The target was antibiotic biosynthesis monooxygenase from Flavobacterium.

Target sequence: MNVNLTAIIKSHPGKEDALKQILFELVKGSRTEEACLQYDLHQVADEPNIFIFHEIWRSAAELEAHGQTPHIVKFIKDSETILLEPVKVYITNKIA

Starting minibinder sequence: SIEEAVILARQKAKALAENGIIPEDKVPLVAFYLAMASKDEKVSKQAKDFWGPIYKFALKEAGESVEEFEKKLRKILKENADRIKKIAPEGLFQ

Here is the predicted structure of the unmutated complex.
């Protein structure tokens, strides 16, 4: 069964361009994964330091494997000093 | 650093599986556990915040609670402590 995931990522003010470039690399890597069915990155229009992912994964096991890929490890390293707060991850059910 | 901790956690989980201490298919879950159980408080918190929801969800899909999985894992690690200390490369599980 497909897995729906929403992630909210916030940079310190003034670091949004740095975070954006890091997230572009994450998108590039993540979209190479066969199990990645959707990997859409949005920036909040009037709060440019806030970014939102809308993701769909083929299975829970493959989402688990995604969490240990080199591009995820690189994202964690590169963003360590840039994030205002920890990434918020929600596993969701599509209800409409 | 969190990167070093994640790499080490995966290395440890793989070694445990290669030595028959955990099933091969549990390597990703054990790696998440080890990263979240890091003695470095900053790394542990960061790992829990990032992987906690995925870890919990994956266990739920496998029919297990976090508590059940962690209790079993801690018991396995304790029971095999002497074997684990001898796993190559030397010092991996110091």
């Amino acid at each position: 069964m497909n897995v729906n995931l929403t992630a909210i990522i916030k940079s310190h003010p003034g670091k949004e361009d740095a975070l954006k470039q890091i997230l572009f690399e994450l998108v590039k890597g993540s979209r190479t994964e066969e199990a990645c069915l959707q990997y859409d990155l949005h920036q909040v229009a009037d709060e440019p330091n806030i970014f939102i992912f809308h993701e769909i994964w083929r299975s829970a096991a493959e989402l688990e494997a995604h969490g240990q890929t080199p591009h995820i490890v690189k994202f964690i390293k590169d963003s360590e000093t840039i994030l205002l707060e920890p990434v918020k991850v929600y596993i969701t059910n599509k209800i409409a | 650093s969190i990167e070093e901790a994640v790499i080490l956690a995966r290395q440890k989980a793989k070694a445990l599986a290669e030595n028959g201490i955990i099933p091969e298919d549990k390597v990703p879950l054990v790696a998440f556990y080890l990263a979240m159980a890091s003695k470095d408080e900053k790394v542990s918190k960061q790992a829990k915040d990032f992987w906690g929801p995925i870890y919990k969800f994956a266990l739920k899909e496998a029919g297990e609670s976090v508590e059940e999985f962690e209790k079993k894992l801690r018991k396995i690690l304790k029971e095999n402590a002497d074997r684990i200390k001898k796993i190559a490369p030397e010092g991996l599980f110091q």

All structures and binding effects described here were computed; none was measured.

The first mutant put tyrosine in place of Leu29 and arginine in place of Phe32 in the binder's second helix, and its predicted binding paralleled that of the starting design. Leu29 had packed against the target's Glu64 and made a backbone hydrogen bond to it, whereas tyrosine only grazed that residue and nearby Ala61. Phe32 had covered the target's Glu64, Gly67 and Gln68; arginine stayed against Gln68, formed a salt bridge with Glu64 and hydrogen-bonded to its backbone. The polar gains may have offset the lost packing. The starting design remained the template, the best design so far and the basis for further edits.

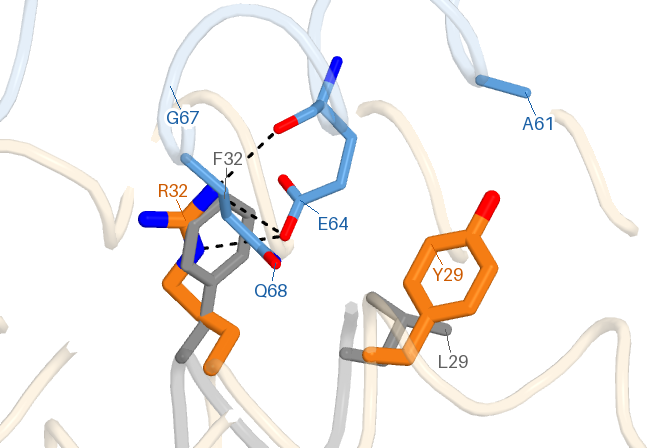
Tyrosine in place of Leu29 and arginine in place of Phe32, with old side chains gray, new ones orange and the target's Ala61, Glu64, Gly67 and Gln68 blue. Here and below, any dashes link polar atoms that lie close in one sampled model; the text goes by what most predictions agree on, which may be fewer bonds.

With phenylalanine in place of Tyr55, in the third helix, the binder was predicted to bind about as well as the template. Neither ring made steady contact with the target, so the tyrosine hydroxyl probably mattered little to the interface. Tyr55 stayed.

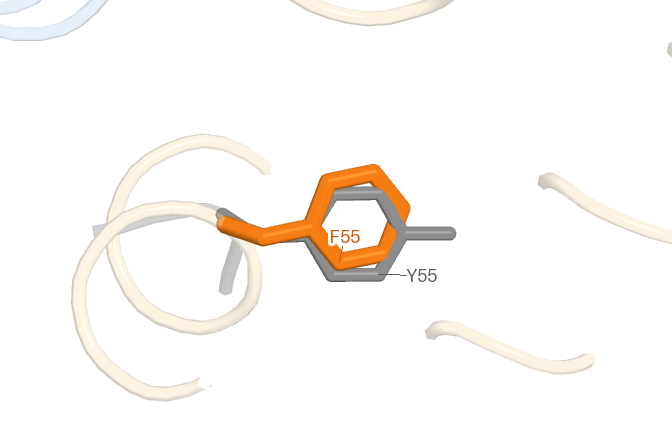
Phenylalanine in place of Tyr55, with no target residue close enough to be drawn.

Tyrosine in place of Phe57, also in the third helix, was expected to leave the binder just as able to bind. Both rings lay against the target's Val3, Ala60 and Ile91, a nonpolar patch spanning strands and helix. The patch apparently tolerated an added hydroxyl without rewarding it, and the edit was not kept.

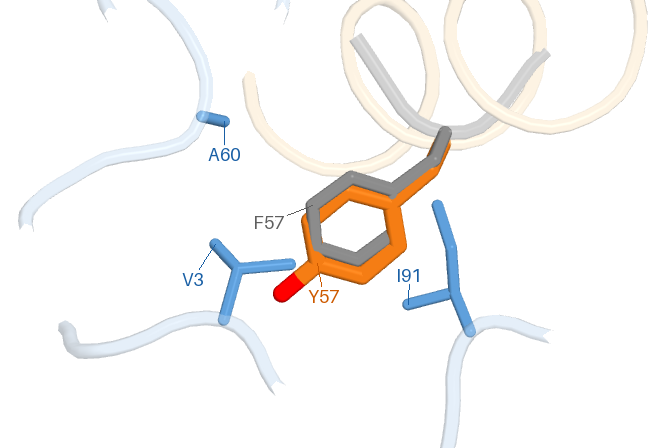
Tyrosine in place of Phe57, beside the target's Val3, Ala60 and Ile91.

For leucine in place of Val6, in the first helix, the computed verdict was an equivalent binder. Valine had rested on the target's Val73, and the longer leucine reached the target's Gln68 as well. The extra reach brought no evident benefit, so the template kept valine.

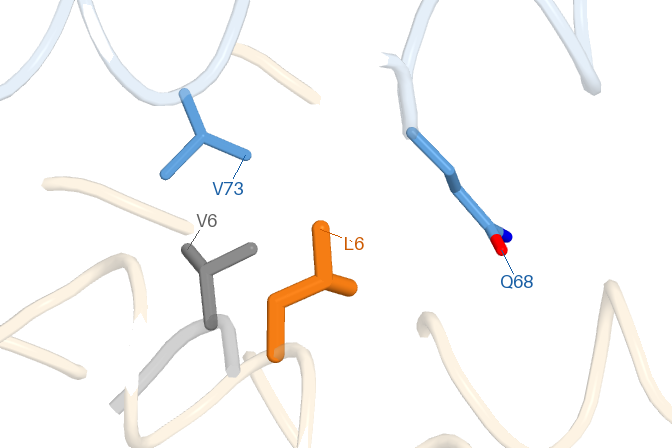
Leucine in place of Val6, beside the target's Gln68 and Val73.

Methionine in place of Trp51 and tyrosine in place of Ile54, both in the third helix, came out better than the template in predicted binding. Trp51 had hydrogen-bonded to the backbone of the target's Gly67 and leaned on its Ile76, while methionine only brushed that surface. At position 54, isoleucine had touched the target's Leu5 and Leu63, and tyrosine lay along the target helix at Leu63, His66 and Gly67. The binder's Phe57 also gained contact with Leu63.

Glycine leaves room on a helix surface for a flat ring, which may have suited the tyrosine, but neither edit was tried alone. Both entered the template.

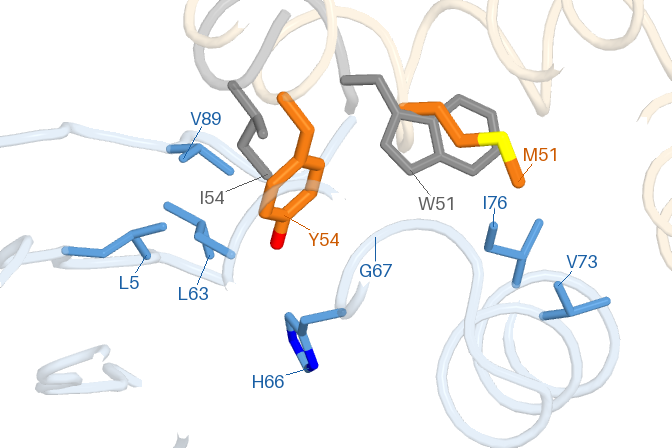
Methionine in place of Trp51 and tyrosine in place of Ile54, among target residues including Leu5, Leu63, His66, Gly67 and Ile76.

A mutant with tyrosine in place of Arg10, in the first helix, and leucine in place of Ala31, in the second, underperformed the template in predicted binding by a wide margin. Both original residues had lightly touched the target's Gln68. The mutant could not be placed reliably on the target, so there were no new contacts to explain the loss. Crowding near Gln68 was one possibility. Both edits were dropped.

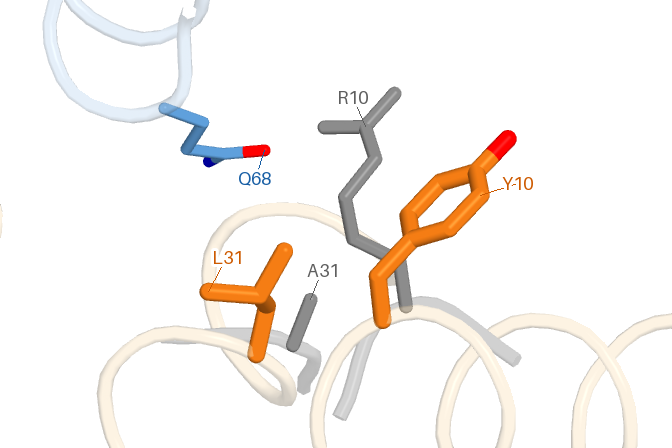
Tyrosine in place of Arg10 and leucine in place of Ala31, near the target's Gln68.

With leucine in place of Phe50 and alanine in place of Phe57, the binder was predicted to bind far worse than the template. These third-helix rings had covered separate nonpolar patches on the target: Phe75, Ile76, Leu83 and Val87 under Phe50, and Val3, Ala60, Leu63 and Ile91 under Phe57. No dependable bound arrangement emerged for the mutant. Shrinking both side chains plausibly removed too much buried surface, although the share of each was unknown. The template was unchanged.

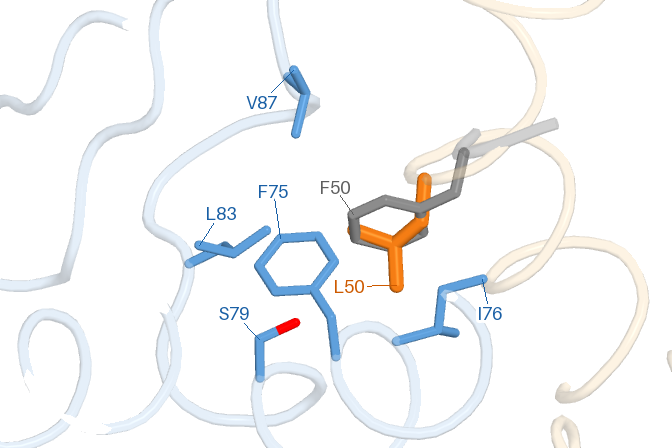
Leucine in place of Phe50, beside the target's Phe75, Ile76, Ser79, Leu83 and Val87.

Isoleucine in place of Ala31 was expected to leave the binder far better able to bind. Where alanine had scarcely reached the target's Gln68, isoleucine packed against it. Elsewhere, the binder's Arg10 gained a hydrogen bond to the backbone of Gln68, and its Met51 settled against the target's Ile76.

This was a lone edit, so it earned the credit, and it joined the template. The branched side chain probably filled a gap and steadied the neighboring contacts. Leucine had been tried here only alongside the loss of Arg10, so whether it could serve as well remained open.

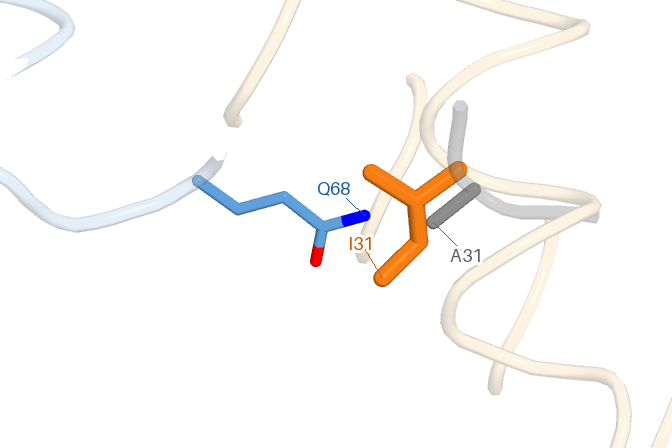
Isoleucine in place of Ala31, beside the target's Gln68.

For tryptophan in place of Arg10 and histidine in place of Tyr54, the computed verdict was a severely impaired binder. Tryptophan lost arginine's hydrogen bond to the backbone of the target's Gln68 and found no lasting contact of its own. Histidine only skimmed the target's Leu5 and Leu63, giving up tyrosine's packing along the target helix. A flexible hydrogen-bond donor and a larger ring had gone together, and either loss could have mattered. Neither edit was kept.

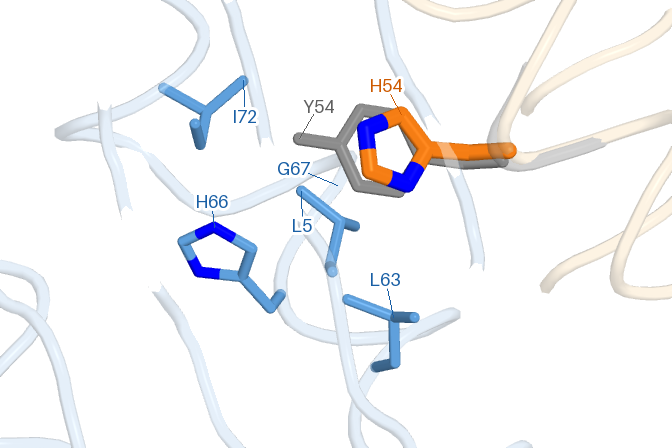
Histidine in place of Tyr54, with the target's Leu5, Leu63, His66, Gly67 and Ile72.

The mutant with tryptophan in place of Glu3 and serine in place of Arg10, both in the first helix, fell far short of the template in modelled binding. Glu3 had lain against the target's Val73 and Lys77, and tryptophan covered its Pro70, Val73 and Lys74 instead. Serine made no steady contact, presumably being too short to reach the backbone of the target's Gln68. Suspicion again fell on the loss of Arg10, although the tryptophan could not be cleared. Both edits were discarded.

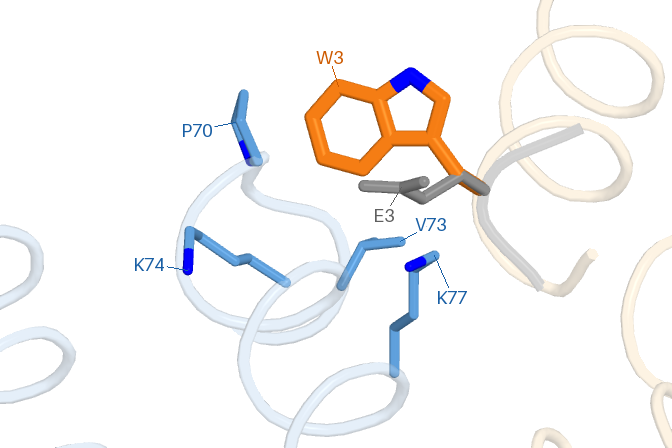
Tryptophan in place of Glu3, beside the target's Pro70, Val73, Lys74 and Lys77.

Next to the template, a mutant with threonine in place of Phe32 and asparagine in place of Phe50 was predicted to bind better. Threonine hydrogen-bonded to the target's Glu64 and Gln68, polar residues that the ring had merely covered. Asparagine retained only Ile76 from the target patch under Phe50. Around them, the binder's Gln46 gained a hydrogen bond to the target's Glu80, its Tyr54 reached the target's Leu5, and its Pro28 shifted from the target's Glu64 to Ala65.

Better polar pairing may have outweighed the lost nonpolar contact, though the two edits were not separated. Phe50 was dispensable in this setting, which suggested that alanine at position 57 had been the costlier edit when both rings were removed earlier. This mutant became the template.

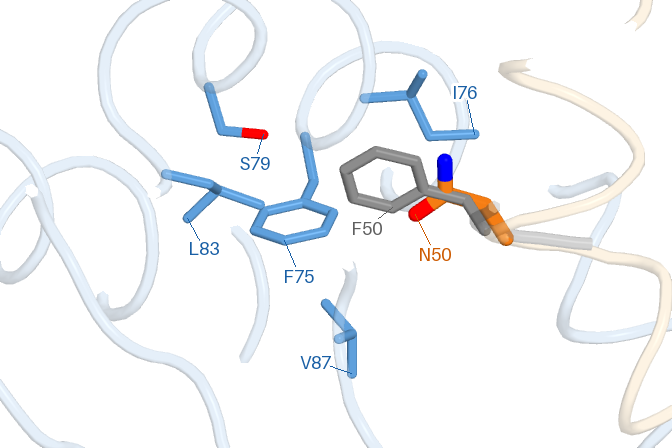
Asparagine in place of Phe50, with the target's Phe75, Ile76, Ser79, Leu83 and Val87.

Asparagine in place of Tyr55 and proline in place of Ala58 were expected to leave the binder much less able to bind. Ala58 had sat against the target's Glu64, which Tyr55 only grazed. The mutant's position on the target was too uncertain for contacts to be read. Proline lacks the backbone amide hydrogen that a helix uses and may have distorted the third helix, while losing the tyrosine ring could also have loosened the fold. The template stood.

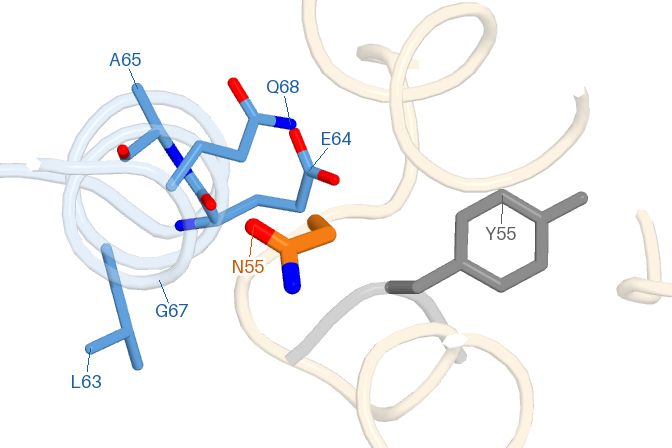
Asparagine in place of Tyr55, with the mutant laid onto the template's pose near the target's Leu63, Glu64, Ala65, Gly67 and Gln68.

For methionine in place of both Asp49 and Phe57, in the third helix, the prediction was an impaired binder. Position 49 touched the target's Pro86 before and after. At position 57, methionine contacted the target's Ala60, Leu63 and Ile91 but no longer its Val3, and the binder's Gln46 lost its hydrogen bond to the target's Glu80. A flexible chain may have spanned the nonpolar patch less well than a ring, though the edit at position 49 could have contributed. Neither was carried forward.

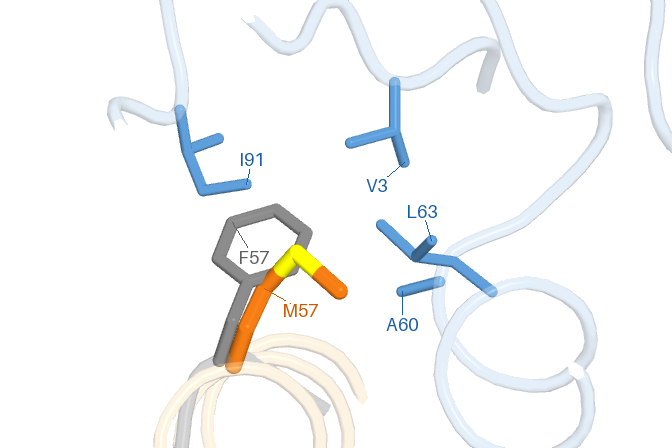
Methionine in place of Phe57, beside the target's Val3, Ala60, Leu63 and Ile91.

Methionine in place of Arg10 and valine in place of Leu29 came out worse than the template in computed binding. Methionine reached the target's Gln68 but could not donate arginine's hydrogen bond to its backbone. The shorter valine kept only a trace of leucine's contact with the target's Glu64, and the binder's Pro28 came away from the target's Ala65. Either edit might have loosened the hold on this helix, and both were set aside.

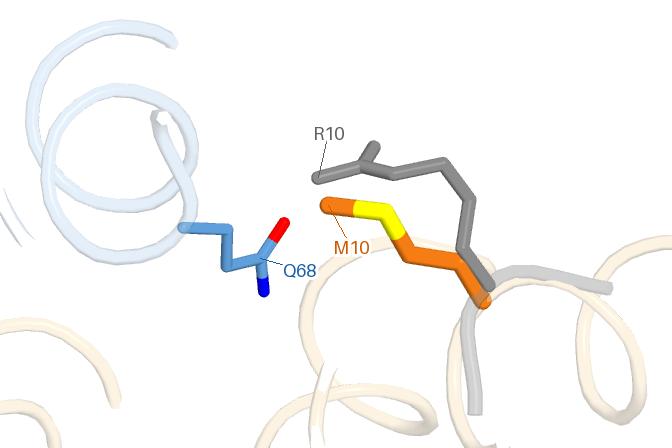
Methionine in place of Arg10, beside the target's Gln68.

The mutant with isoleucine in place of Met51 underperformed the template in predicted binding. In this template methionine only brushed the target's Gly67, Val73 and Ile76, whereas isoleucine packed against Gly67 and Ile76, so the local contacts did not explain the result. The binder's Pro28 did lose contact with the target's Ala65, perhaps because the stiffer, branched side chain altered how the binder sat. Met51 stayed.

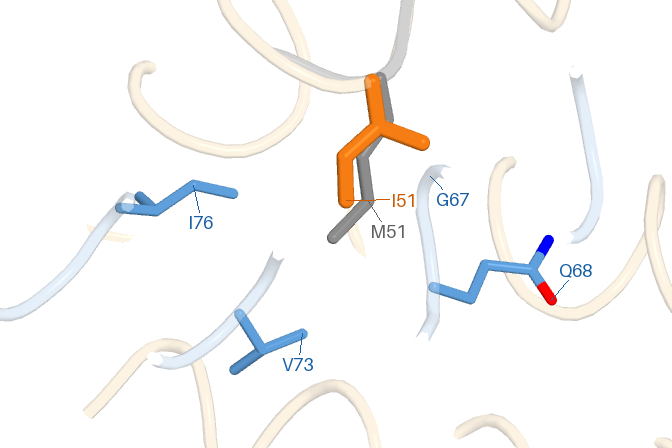
Isoleucine in place of Met51, with the target's Gly67, Gln68, Val73 and Ile76.

With isoleucine in place of Phe57 and glutamine in place of Glu61, both in the third helix, the binder was predicted to bind worse than the template. Glutamine rested on the target's Ala60, as glutamate had. Isoleucine kept the target's Ile91 but lost its Val3 and Ala60, making reduced coverage at position 57 the likelier cause, though not a proven one. Neither edit was adopted.

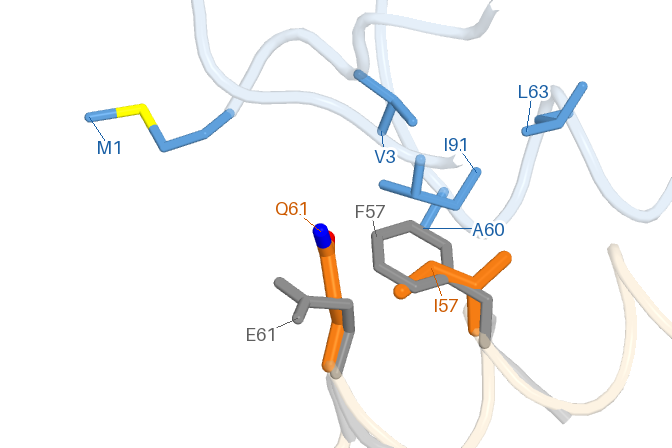
Isoleucine in place of Phe57 and glutamine in place of Glu61, with the target's Met1, Val3, Ala60, Leu63 and Ile91.

The best design overall carried isoleucine in place of Ala31, threonine in place of Phe32, asparagine in place of Phe50, methionine in place of Trp51 and tyrosine in place of Ile54. It was predicted to bind far better than the starting design, and its interface was modelled with confidence.

Final sequence: SIEEAVILARQKAKALAENGIIPEDKVPLVITYLAMASKDEKVSKQAKDNMGPYYKFALKEAGESVEEFEKKLRKILKENADRIKKIAPEGLFQ

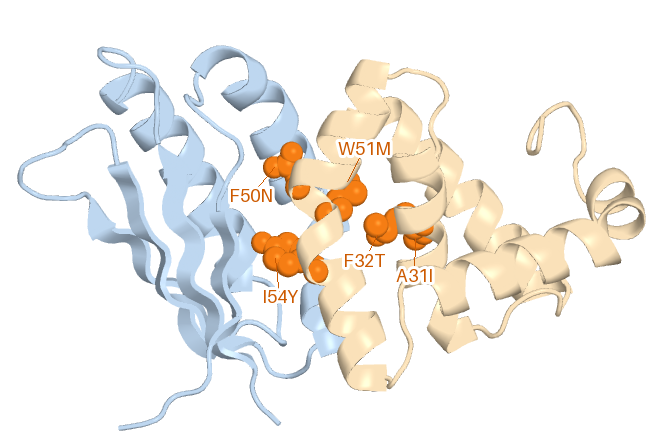
The whole final complex, with the target pale blue, the binder pale orange and the side chains that differ from the start as orange spheres.

The predictions favored a binder that gripped the target helix around Glu64 and Gln68 with both packing and hydrogen bonds. The clearest evidence was for a branched nonpolar side chain, isoleucine, at binder position 31 against Gln68. Beside it, the binder's Arg10 supplied a long donor to the target backbone, Thr32 a small polar partner for both residues, and Leu29 packing against Glu64. On the third helix they favored aromatic rings bridging the target's helix and strands: tyrosine at position 54 over Leu5, Leu63, Gly67 and Val89, and phenylalanine or tyrosine at position 57 over Val3, Ala60 and Ile91. Position 50 accepted asparagine when paired with Thr32, and the binder's Lys42 and Gln46 provided polar partners for the target's Glu80.

The predictions disfavored every mutant that replaced Arg10 or removed the ring at position 57, as well as those with histidine at 54 or proline at 58, although each of these came with a second edit. They also disfavored isoleucine at position 51 on its own, where the lightly touching methionine fared better despite making less contact.